Designing a nanobody against a Polynucleobacter STAS domain-containing protein

Target, the STAS domain-containing protein from Polynucleobacter: MPYTLPSTLTQQNALAVEADGLRDLAKLERVDCAALSDFDSSALAVLIAWQKKLRQVQRELILVSPPPKLCVLAQVYGVAELLGTPAA

Starting nanobody, numbered sequentially along the chain: QVQLQESGGGLVQPGGSLRLSCAASGRTSSNDYFSWFRQAPGKEREFVATADYDVSSIFYADSVQGRFTVSRDNAKNTVYLQMNSLKPEDTAVYYCAIIEVLSSTSLRKYWGQGTQVTVSS

This is the structural model for those sequences.
Amino acid sequence: MPYTLPSTLTQQNALAVEADGLRDLAKLERVDCAALSDFDSSALAVLIAWQKKLRQVQRELILVSPPPKLCVLAQVYGVAELLGTPAA
Amino acid sequence: QVQLQESGGGLVQPGGSLRLSCAASGRTSSNDYFSWFRQAPGKEREFVATADYDVSSIFYADSVQGRFTVSRDNAKNTVYLQMNSLKPEDTAVYYCAIIEVLSSTSLRKYWGQGTQVTVSS
Repeated sequence: MPYTLPSTLTQQNALAVEADGLRDLAKLERVDCAALSDFDSSALAVLIAWQKKLRQVQRELILVSPPPKLCVLAQVYGVAELLGTPAA
Repeated sequence: QVQLQESGGGLVQPGGSLRLSCAASGRTSSNDYFSWFRQAPGKEREFVATADYDVSSIFYADSVQGRFTVSRDNAKNTVYLQMNSLKPEDTAVYYCAIIEVLSSTSLRKYWGQGTQVTVSS
């Protein structure tokens, strides 16, 4: 069963979302991003934190349907490879 | 393809302001993202700002947040970077870039040739 991201992921709720995802690392091997529409760079910070925790236990973060804006943001911050989003 | 022409660089004193322009010609799309990067001597090129096509959603690097602003002149198909409260550490060659979203799994990036900004007393 995937972890479903909320439609809003900003500085105001990033810590709560990060902690919520860490409650069940198995769900983070399939993160459904389809609803995500309102976000800032805090969304990247959450995903990075999840990927680091997952790799500590030999697992990988997999993003499903990441919105184009998130992929571009990952690209310009240099974390596209880390997060598995498209890179230019 | 897409061609990018930056302009507006120059010499300015600390605390001053400068406005850079990036004119895009050739094929452009509402799915393109406009980005500004900069490269100081001896350093790697670093992210400054990125915006969607309409400049309705803008992300800034922490080092420039609150001092730099992106805007667009629809009539000229030109994106601007307004740089206020300039510091010596803002000295760099500034590059305009377009990140083209080709599909859900593919991006392409185009670079301009750069414009020099020097902040010095």

All structures and binding effects here are predictions from computer-modelled interfaces, not measurements.

Step 1. Predicted affinity after the nanobody mutations L107I and R108Y turns out far lower, so the starting design remains the current lead. In CDR3, L107 rests against target Q75, P86 and A88, while R108 only grazes target A88. The variant has no reliably modelled binding position. Isoleucine branches closer to the backbone than leucine and may fit this patch poorly, but the new tyrosine could also be responsible.

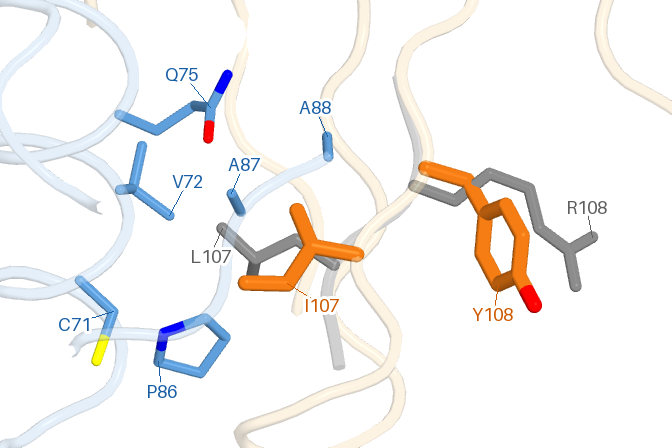
L107I and R108Y overlaid on the earlier pose near target Q75, P86 and A88, with old side chains gray, new ones orange and target residues blue. Each close-up shows one of several predicted models, with close polar atoms joined by dashes; the text goes by what most predictions agree on, which may be fewer bonds.

Step 2. Here's the takeaway for F34M with K109S: predicted binding improves, and both mutations enter the current lead. Position 34 in CDR1 has no stable target contact before or after. In CDR3, K109 brushes target Q75 and A88, and the smaller serine brushes only A88. Elsewhere, binder L107 gains contact with target V72, while binder Y33 loses target K69. Removing a long, charged side chain may let CDR3 settle differently, though an indirect effect of M34 is also possible.

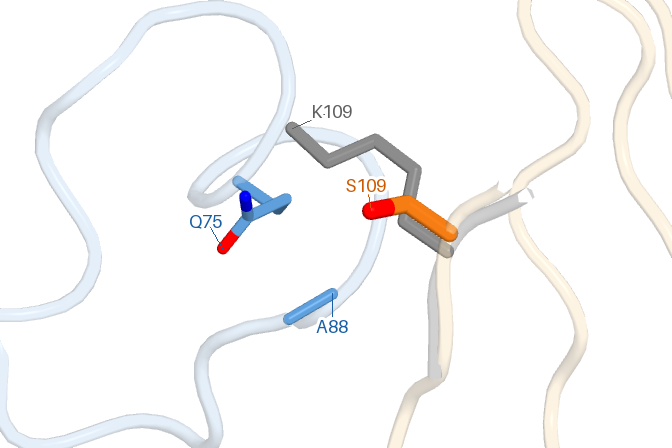
K109S beside target Q75 and A88.

Step 3. When Y33D and S35L are introduced into the current lead, predicted binding is greatly weakened. In CDR1, Y33 lies against target V72 and S35 just reaches target V76, both on a helix. The variant cannot be placed with confidence. Aspartate would put a charge against a nonpolar valine, and leucine may crowd a space that suits serine.

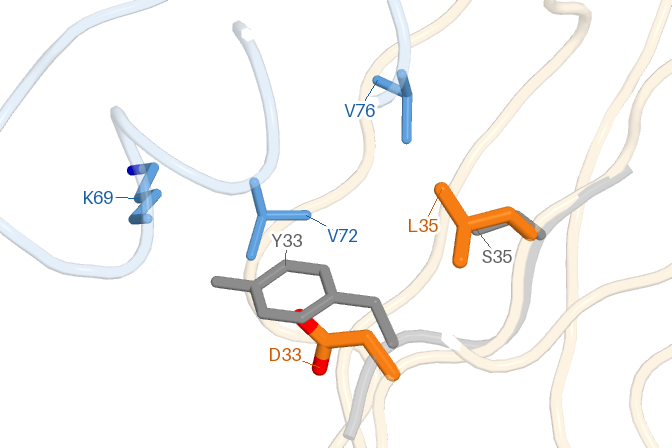
Y33D and S35L overlaid on the earlier pose near target K69, V72 and V76.

Step 4. The predicted affinity conferred by F59W and L107I trails that of the current lead by a wide margin. F59 in CDR2 sits against target D40, K69 and L73, and binder L107 covers target V72, Q75, P86 and A88. No dependable complex emerges. Both replacements are hydrophobic, which suggests that size and shape matter at one or both sites.

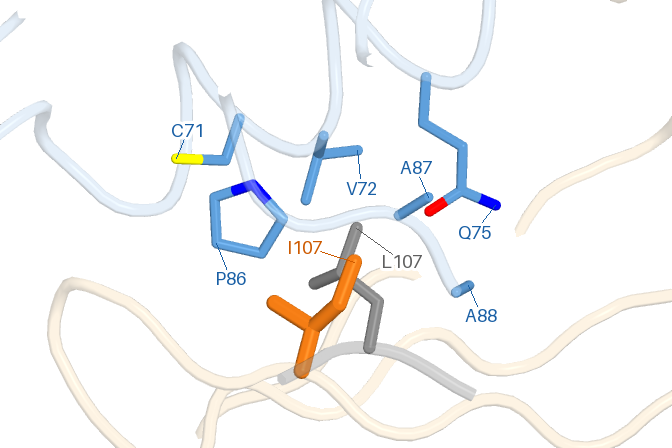
L107I among target V72, Q75, P86 and A88.

Step 5. In the variant with F59L and S106L, recognition of the target is predicted to be much poorer. Leucine removes the flat ring that binder F59 lays against target D40, K69 and L73. In CDR3, it adds bulk where S106 only skims target P86. Either change could disturb the fit, and the modelled complex is too uncertain to distinguish them.

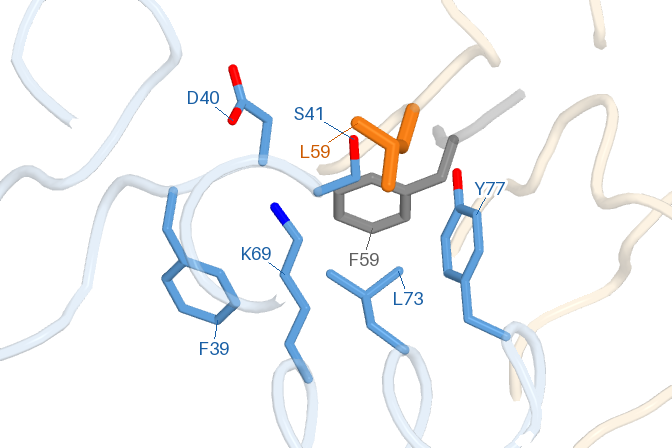
F59L near target D40, K69 and L73.

Step 6. Against the current lead, the variant with Y33L and L107E loses heavily on predicted affinity. Binder Y33 and L107 both touch target V72, and with both replaced the nanobody finds no convincing placement. Glutamate is costly to bury against valine and proline, while leucine at 33 may cover less surface than an aromatic ring.

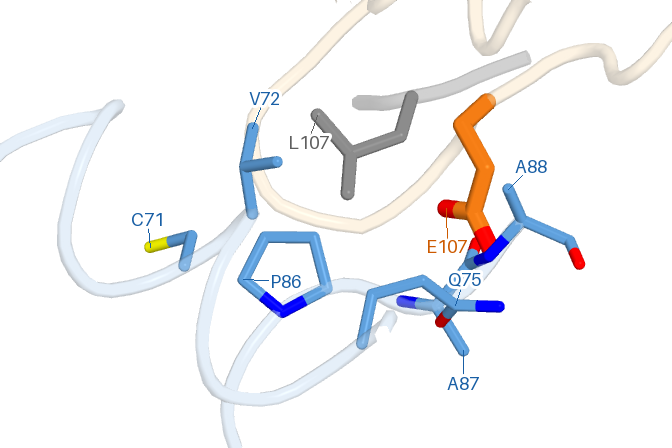
L107E overlaid on the earlier pose near target V72, Q75, P86 and A88.

Step 7. Computed affinity following S57L and L107I turns out far lower. S57 in CDR2 touches and hydrogen-bonds to target K69, a bond that a leucine side chain cannot make. The variant's contacts are unresolved. L107I has now fared badly with three different partners, which casts suspicion on it without isolating its effect.

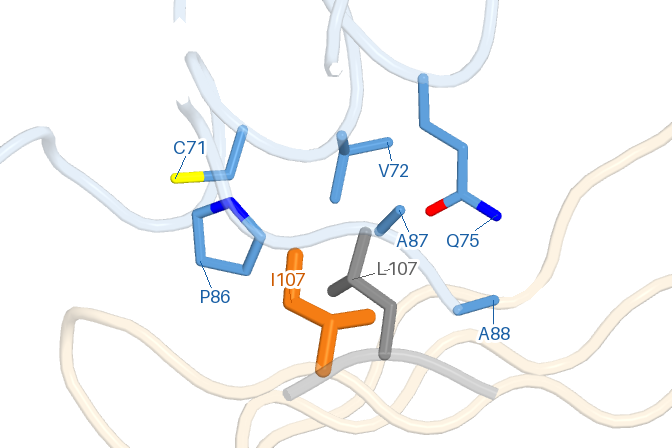
L107I beside target C71, V72, Q75 and P86.

Step 8. For S29F with S109T, the takeaway is that predicted binding improves, and both are carried forward. Position 29 in CDR1 makes no lasting target contact in either form. Binder S109 only grazes target A88, whereas T109 hydrogen-bonds to target Q75 and to the backbone of A88, including a bond between the two main chains. Binder L107 gains target C71 and gives up P86 and A88. Threonine keeps the hydroxyl and adds a methyl group that may steady it in a bonding orientation. That is a plausible source of the gain, although F29 may contribute.

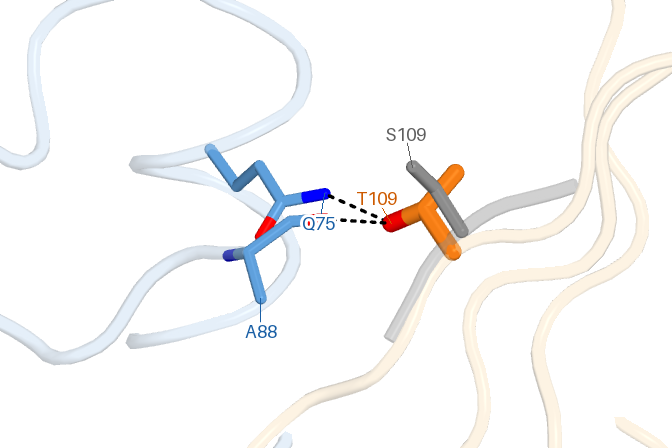
S109T beside target Q75 and A88.

Step 9. When E100R and S106G are introduced, modelled binding is weakened relative to the current lead. Binder position 100 has no stable target contact either way, and position 106 still skims target P86. However, binder T109 loses its bonds to the backbone of target A88. A charge reversal or a flexible glycine could alter CDR3 enough to disturb bonds several residues away.

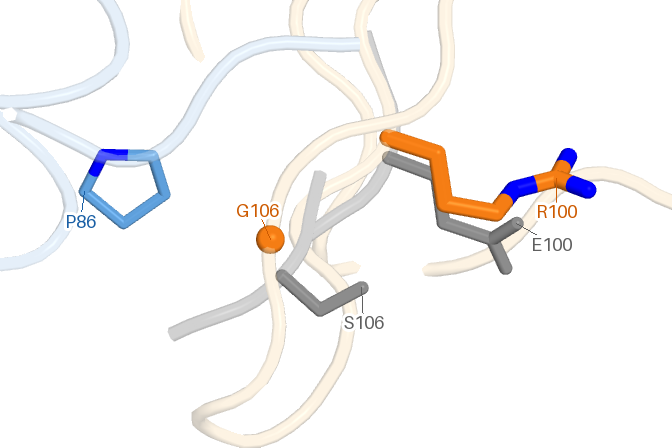
S106G and E100R shown with target P86.

Step 10. The affinity expected from Y33M and F59P falls far short of the current lead's. The pair removes the binder's rings from target V72 and from target K69 and L73, leaving no trustworthy binding arrangement. Proline also restricts the backbone and lacks an amide hydrogen, so it may distort this stretch of CDR2.

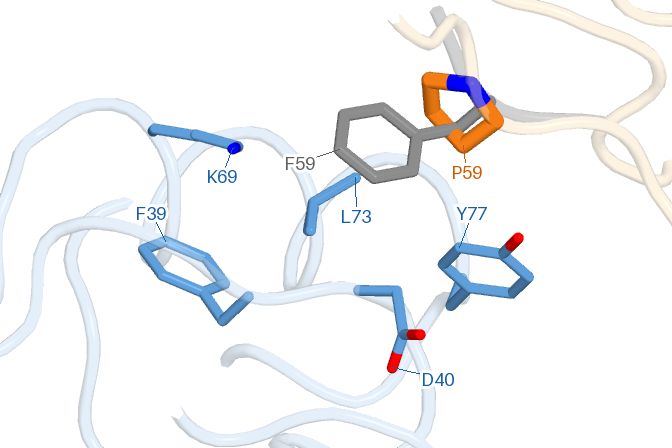
F59P overlaid on the earlier pose near target D40, K69 and L73.

Step 11. With S106T and T109E, predicted recognition of the target is much poorer. Binder S106 has only a glancing contact with target P86, but binder T109 bonds to target Q75 and A88. Glutamate is longer and charged, and cannot replace the hydroxyl as a hydrogen-bond donor. That makes it the likelier cause, though there is no reliable complex to inspect.

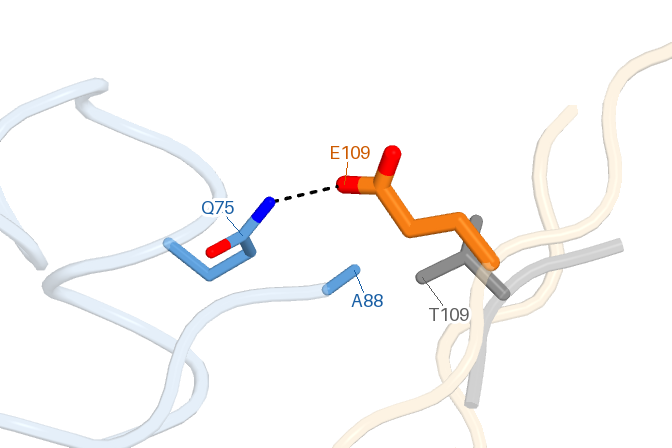
T109E beside target Q75 and A88.

Step 12. Against the current lead, the variant with S35G and I99Y loses badly on computed affinity. I99 in CDR3 nestles against target V72, and binder S35 lightly touches target V76. The new interface is undefined. Tyrosine may be too large for the space beside the helix, and glycine may loosen the end of CDR1.

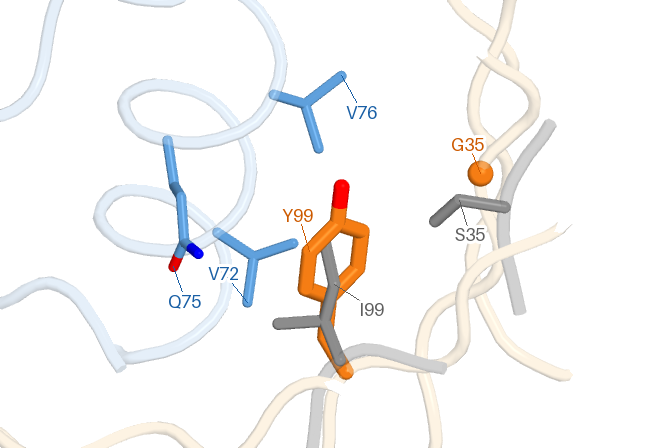
I99Y and S35G near target V72, Q75 and V76.

Step 13. Predicted affinity following Y33V and T109I turns out far lower. Isoleucine branches like threonine but has no hydroxyl to offer target Q75 or A88. Valine at binder position 33 may be too short to cover target V72 as tyrosine does. Either loss could explain why no clear binding mode appears.

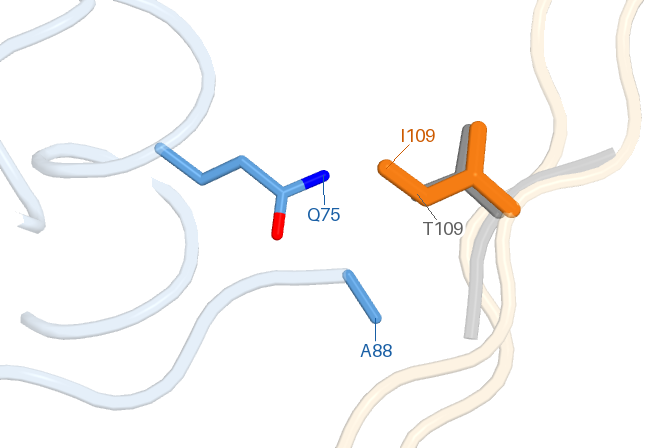
T109I overlaid on the earlier pose beside target Q75 and A88.

Step 14. Here's the takeaway for Y33F with L107F: predicted binding deteriorates, and the current lead stays. Binder F33 keeps target V72 and adds K69. Binder F107 retains target C71 and V72 and spreads onto P68, P86, A87 and A88, but leaves Q75. Meanwhile binder F59 loses target K69, and binder T109 loses its bonds to the target A88 backbone. The larger side chain at 107 may gain its contacts by displacing more useful ones.

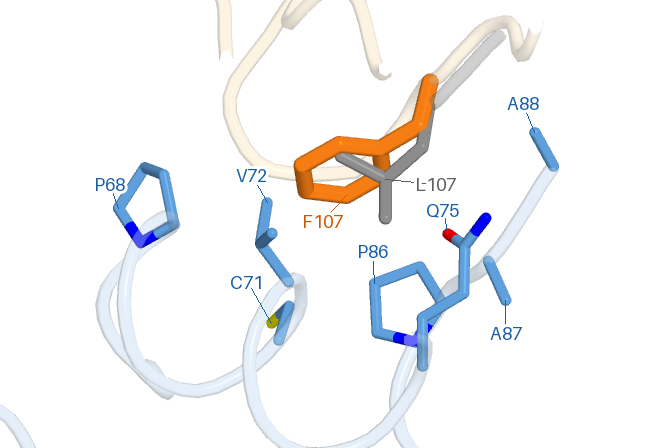
L107F among target P68, C71, V72, Q75, P86, A87 and A88.

Step 15. When Y33R and T105S go into the current lead, predicted binding is sharply weakened. Arginine replaces the ring on target V72 with a positive side chain near target K69, where repulsion is plausible. T105 in CDR3 merely brushes target P86, so it seems the smaller change, but the variant's placement is too uncertain to confirm this.

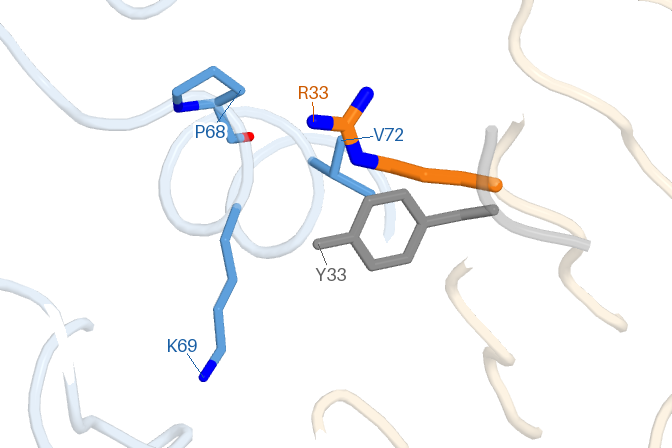
Y33R overlaid on the earlier pose near target P68, K69 and V72.

Step 16. The modelled affinity conferred by V101E and T109M lags far behind that of the current lead. V101 in CDR3 makes a nonpolar contact with target P68, which a charged glutamate would probably suit poorly. Methionine at binder position 109 removes the hydroxyl beside target Q75 and A88. The resulting complex has no well-defined geometry.

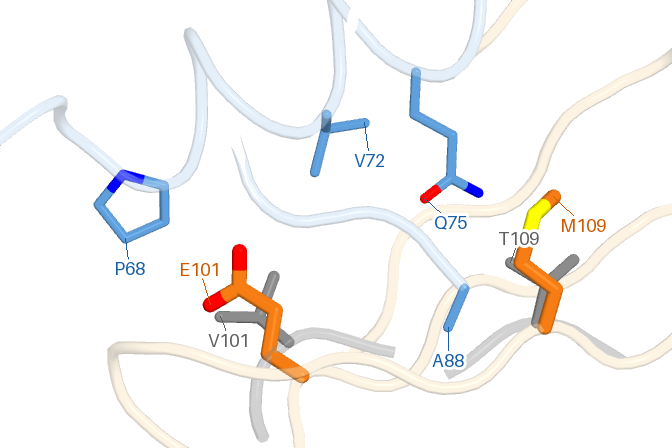
V101E and T109M overlaid on the earlier pose near target P68, V72, Q75 and A88.

Step 17. In the variant with Y33I and S57R, recognition is expected to be much poorer. Binder S57 lies against target K69, so arginine would bring bulk and a like charge to that lysine. Isoleucine also takes the aromatic ring away from target V72. With no credible placement for the variant, both explanations remain open.

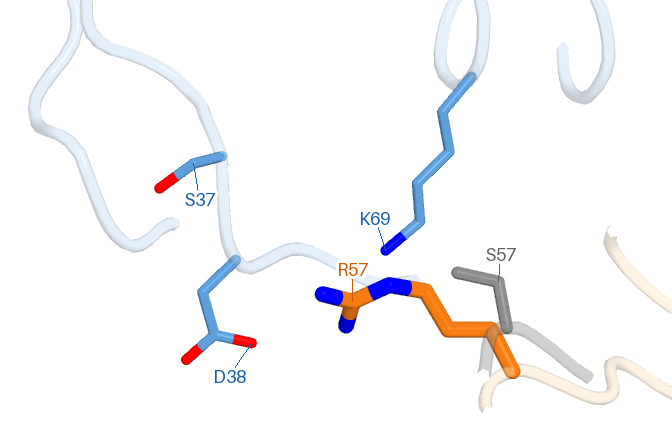
S57R overlaid on the earlier pose near target S37, D38 and K69.

Step 18. Against the current lead, the variant with Y33W and S104D wins on predicted affinity, and both mutations are kept. Binder W33 holds target V72 and also reaches K69, plausibly because its broad ring can lie along the lysine's carbon chain. In CDR3, S104 grazes only target P86, while D104 lightly touches P66 and P68 as well. Tryptophan offers the more obvious explanation, but F33 reaches the same residues in step 14, and the aspartate may share the credit.

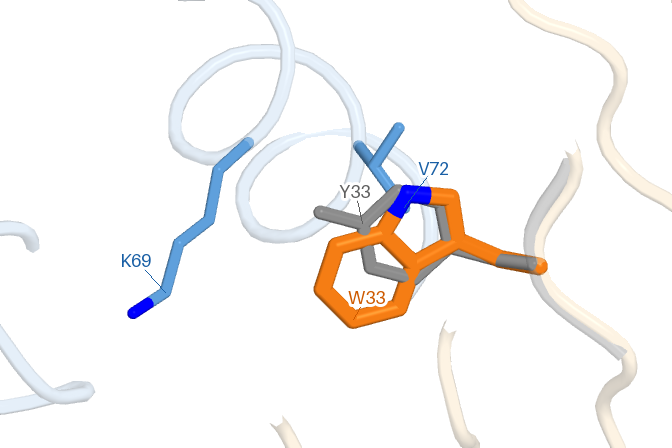
Y33W beside target K69 and V72.

Step 19. Predicted affinity following F59L and D104S turns out far lower, so neither is kept. Leucine again removes the ring against target D40, K69 and L73, and serine undoes the recent change near target P66, P68 and P86. The variant cannot be positioned reliably. Because earlier leads tolerate S104, and F59L also features in the large loss at step 5, the missing ring is the likelier cause.

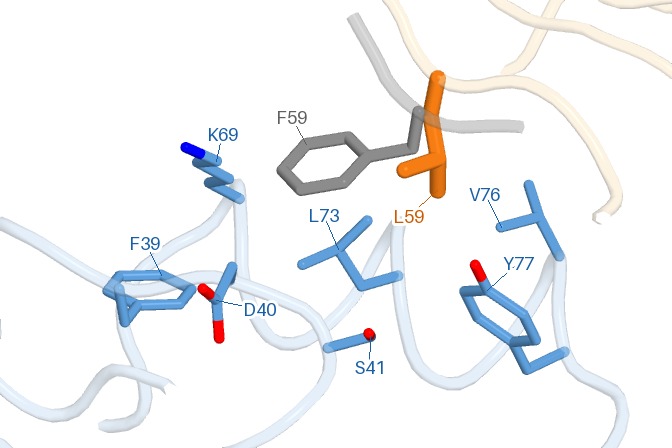
F59L among target F39, D40, K69, L73 and Y77.

The best design overall is the lead from step 18, which carries S29F, Y33W, F34M, S104D and K109T relative to the start. It is predicted to bind far better than the starting nanobody, and its interface is modelled with confidence.

Final sequence: QVQLQESGGGLVQPGGSLRLSCAASGRTFSNDWMSWFRQAPGKEREFVATADYDVSSIFYADSVQGRFTVSRDNAKNTVYLQMNSLKPEDTAVYYCAIIEVLSDTSLRTYWGQGTQVTVSS

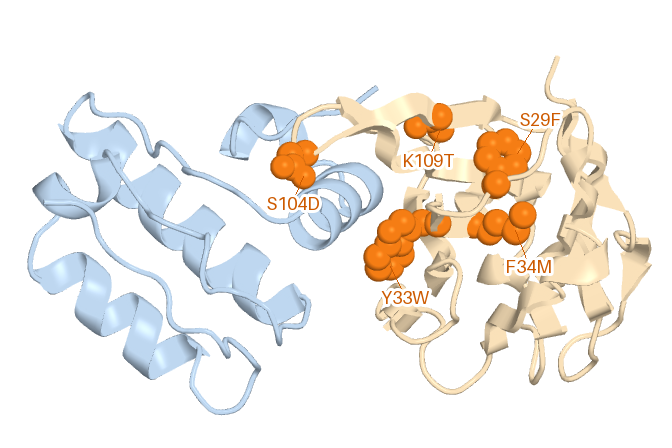
The whole final complex, with the target pale blue, the binder pale orange and side chains that differ from the start as orange spheres.

The predictions favor a binder that covers the target's helical surface from P68 to Y77 with closely fitting nonpolar side chains. Aromatic rings appear preferred at binder positions 33 and 59, with tryptophan on target K69 and V72 and phenylalanine on target D40, K69 and L73. Aliphatic side chains serve in CDR3, where I99 meets target V72, V101 meets target P68, and L107 meets target C71, V72 and Q75. In the framework, F37 and F47 cover target V76, F47 also touches target Y77, and the Y60 backbone hydrogen-bonds to that tyrosine, although no step tests these positions.

Alongside this packing, the predictions favor small hydroxyl-bearing residues: threonine at binder position 109, bonding to target Q75 and the A88 backbone, and serine at binder position 57, near target K69. They disfavor charges on the nonpolar contacts, loss of the rings at binder positions 33 and 59, extra bulk at 57, 59, 99 or 107, isoleucine at 107, and CDR3 changes that cost T109 its bonds. Because every step changes two residues, each of these preferences is an inference from paired mutations.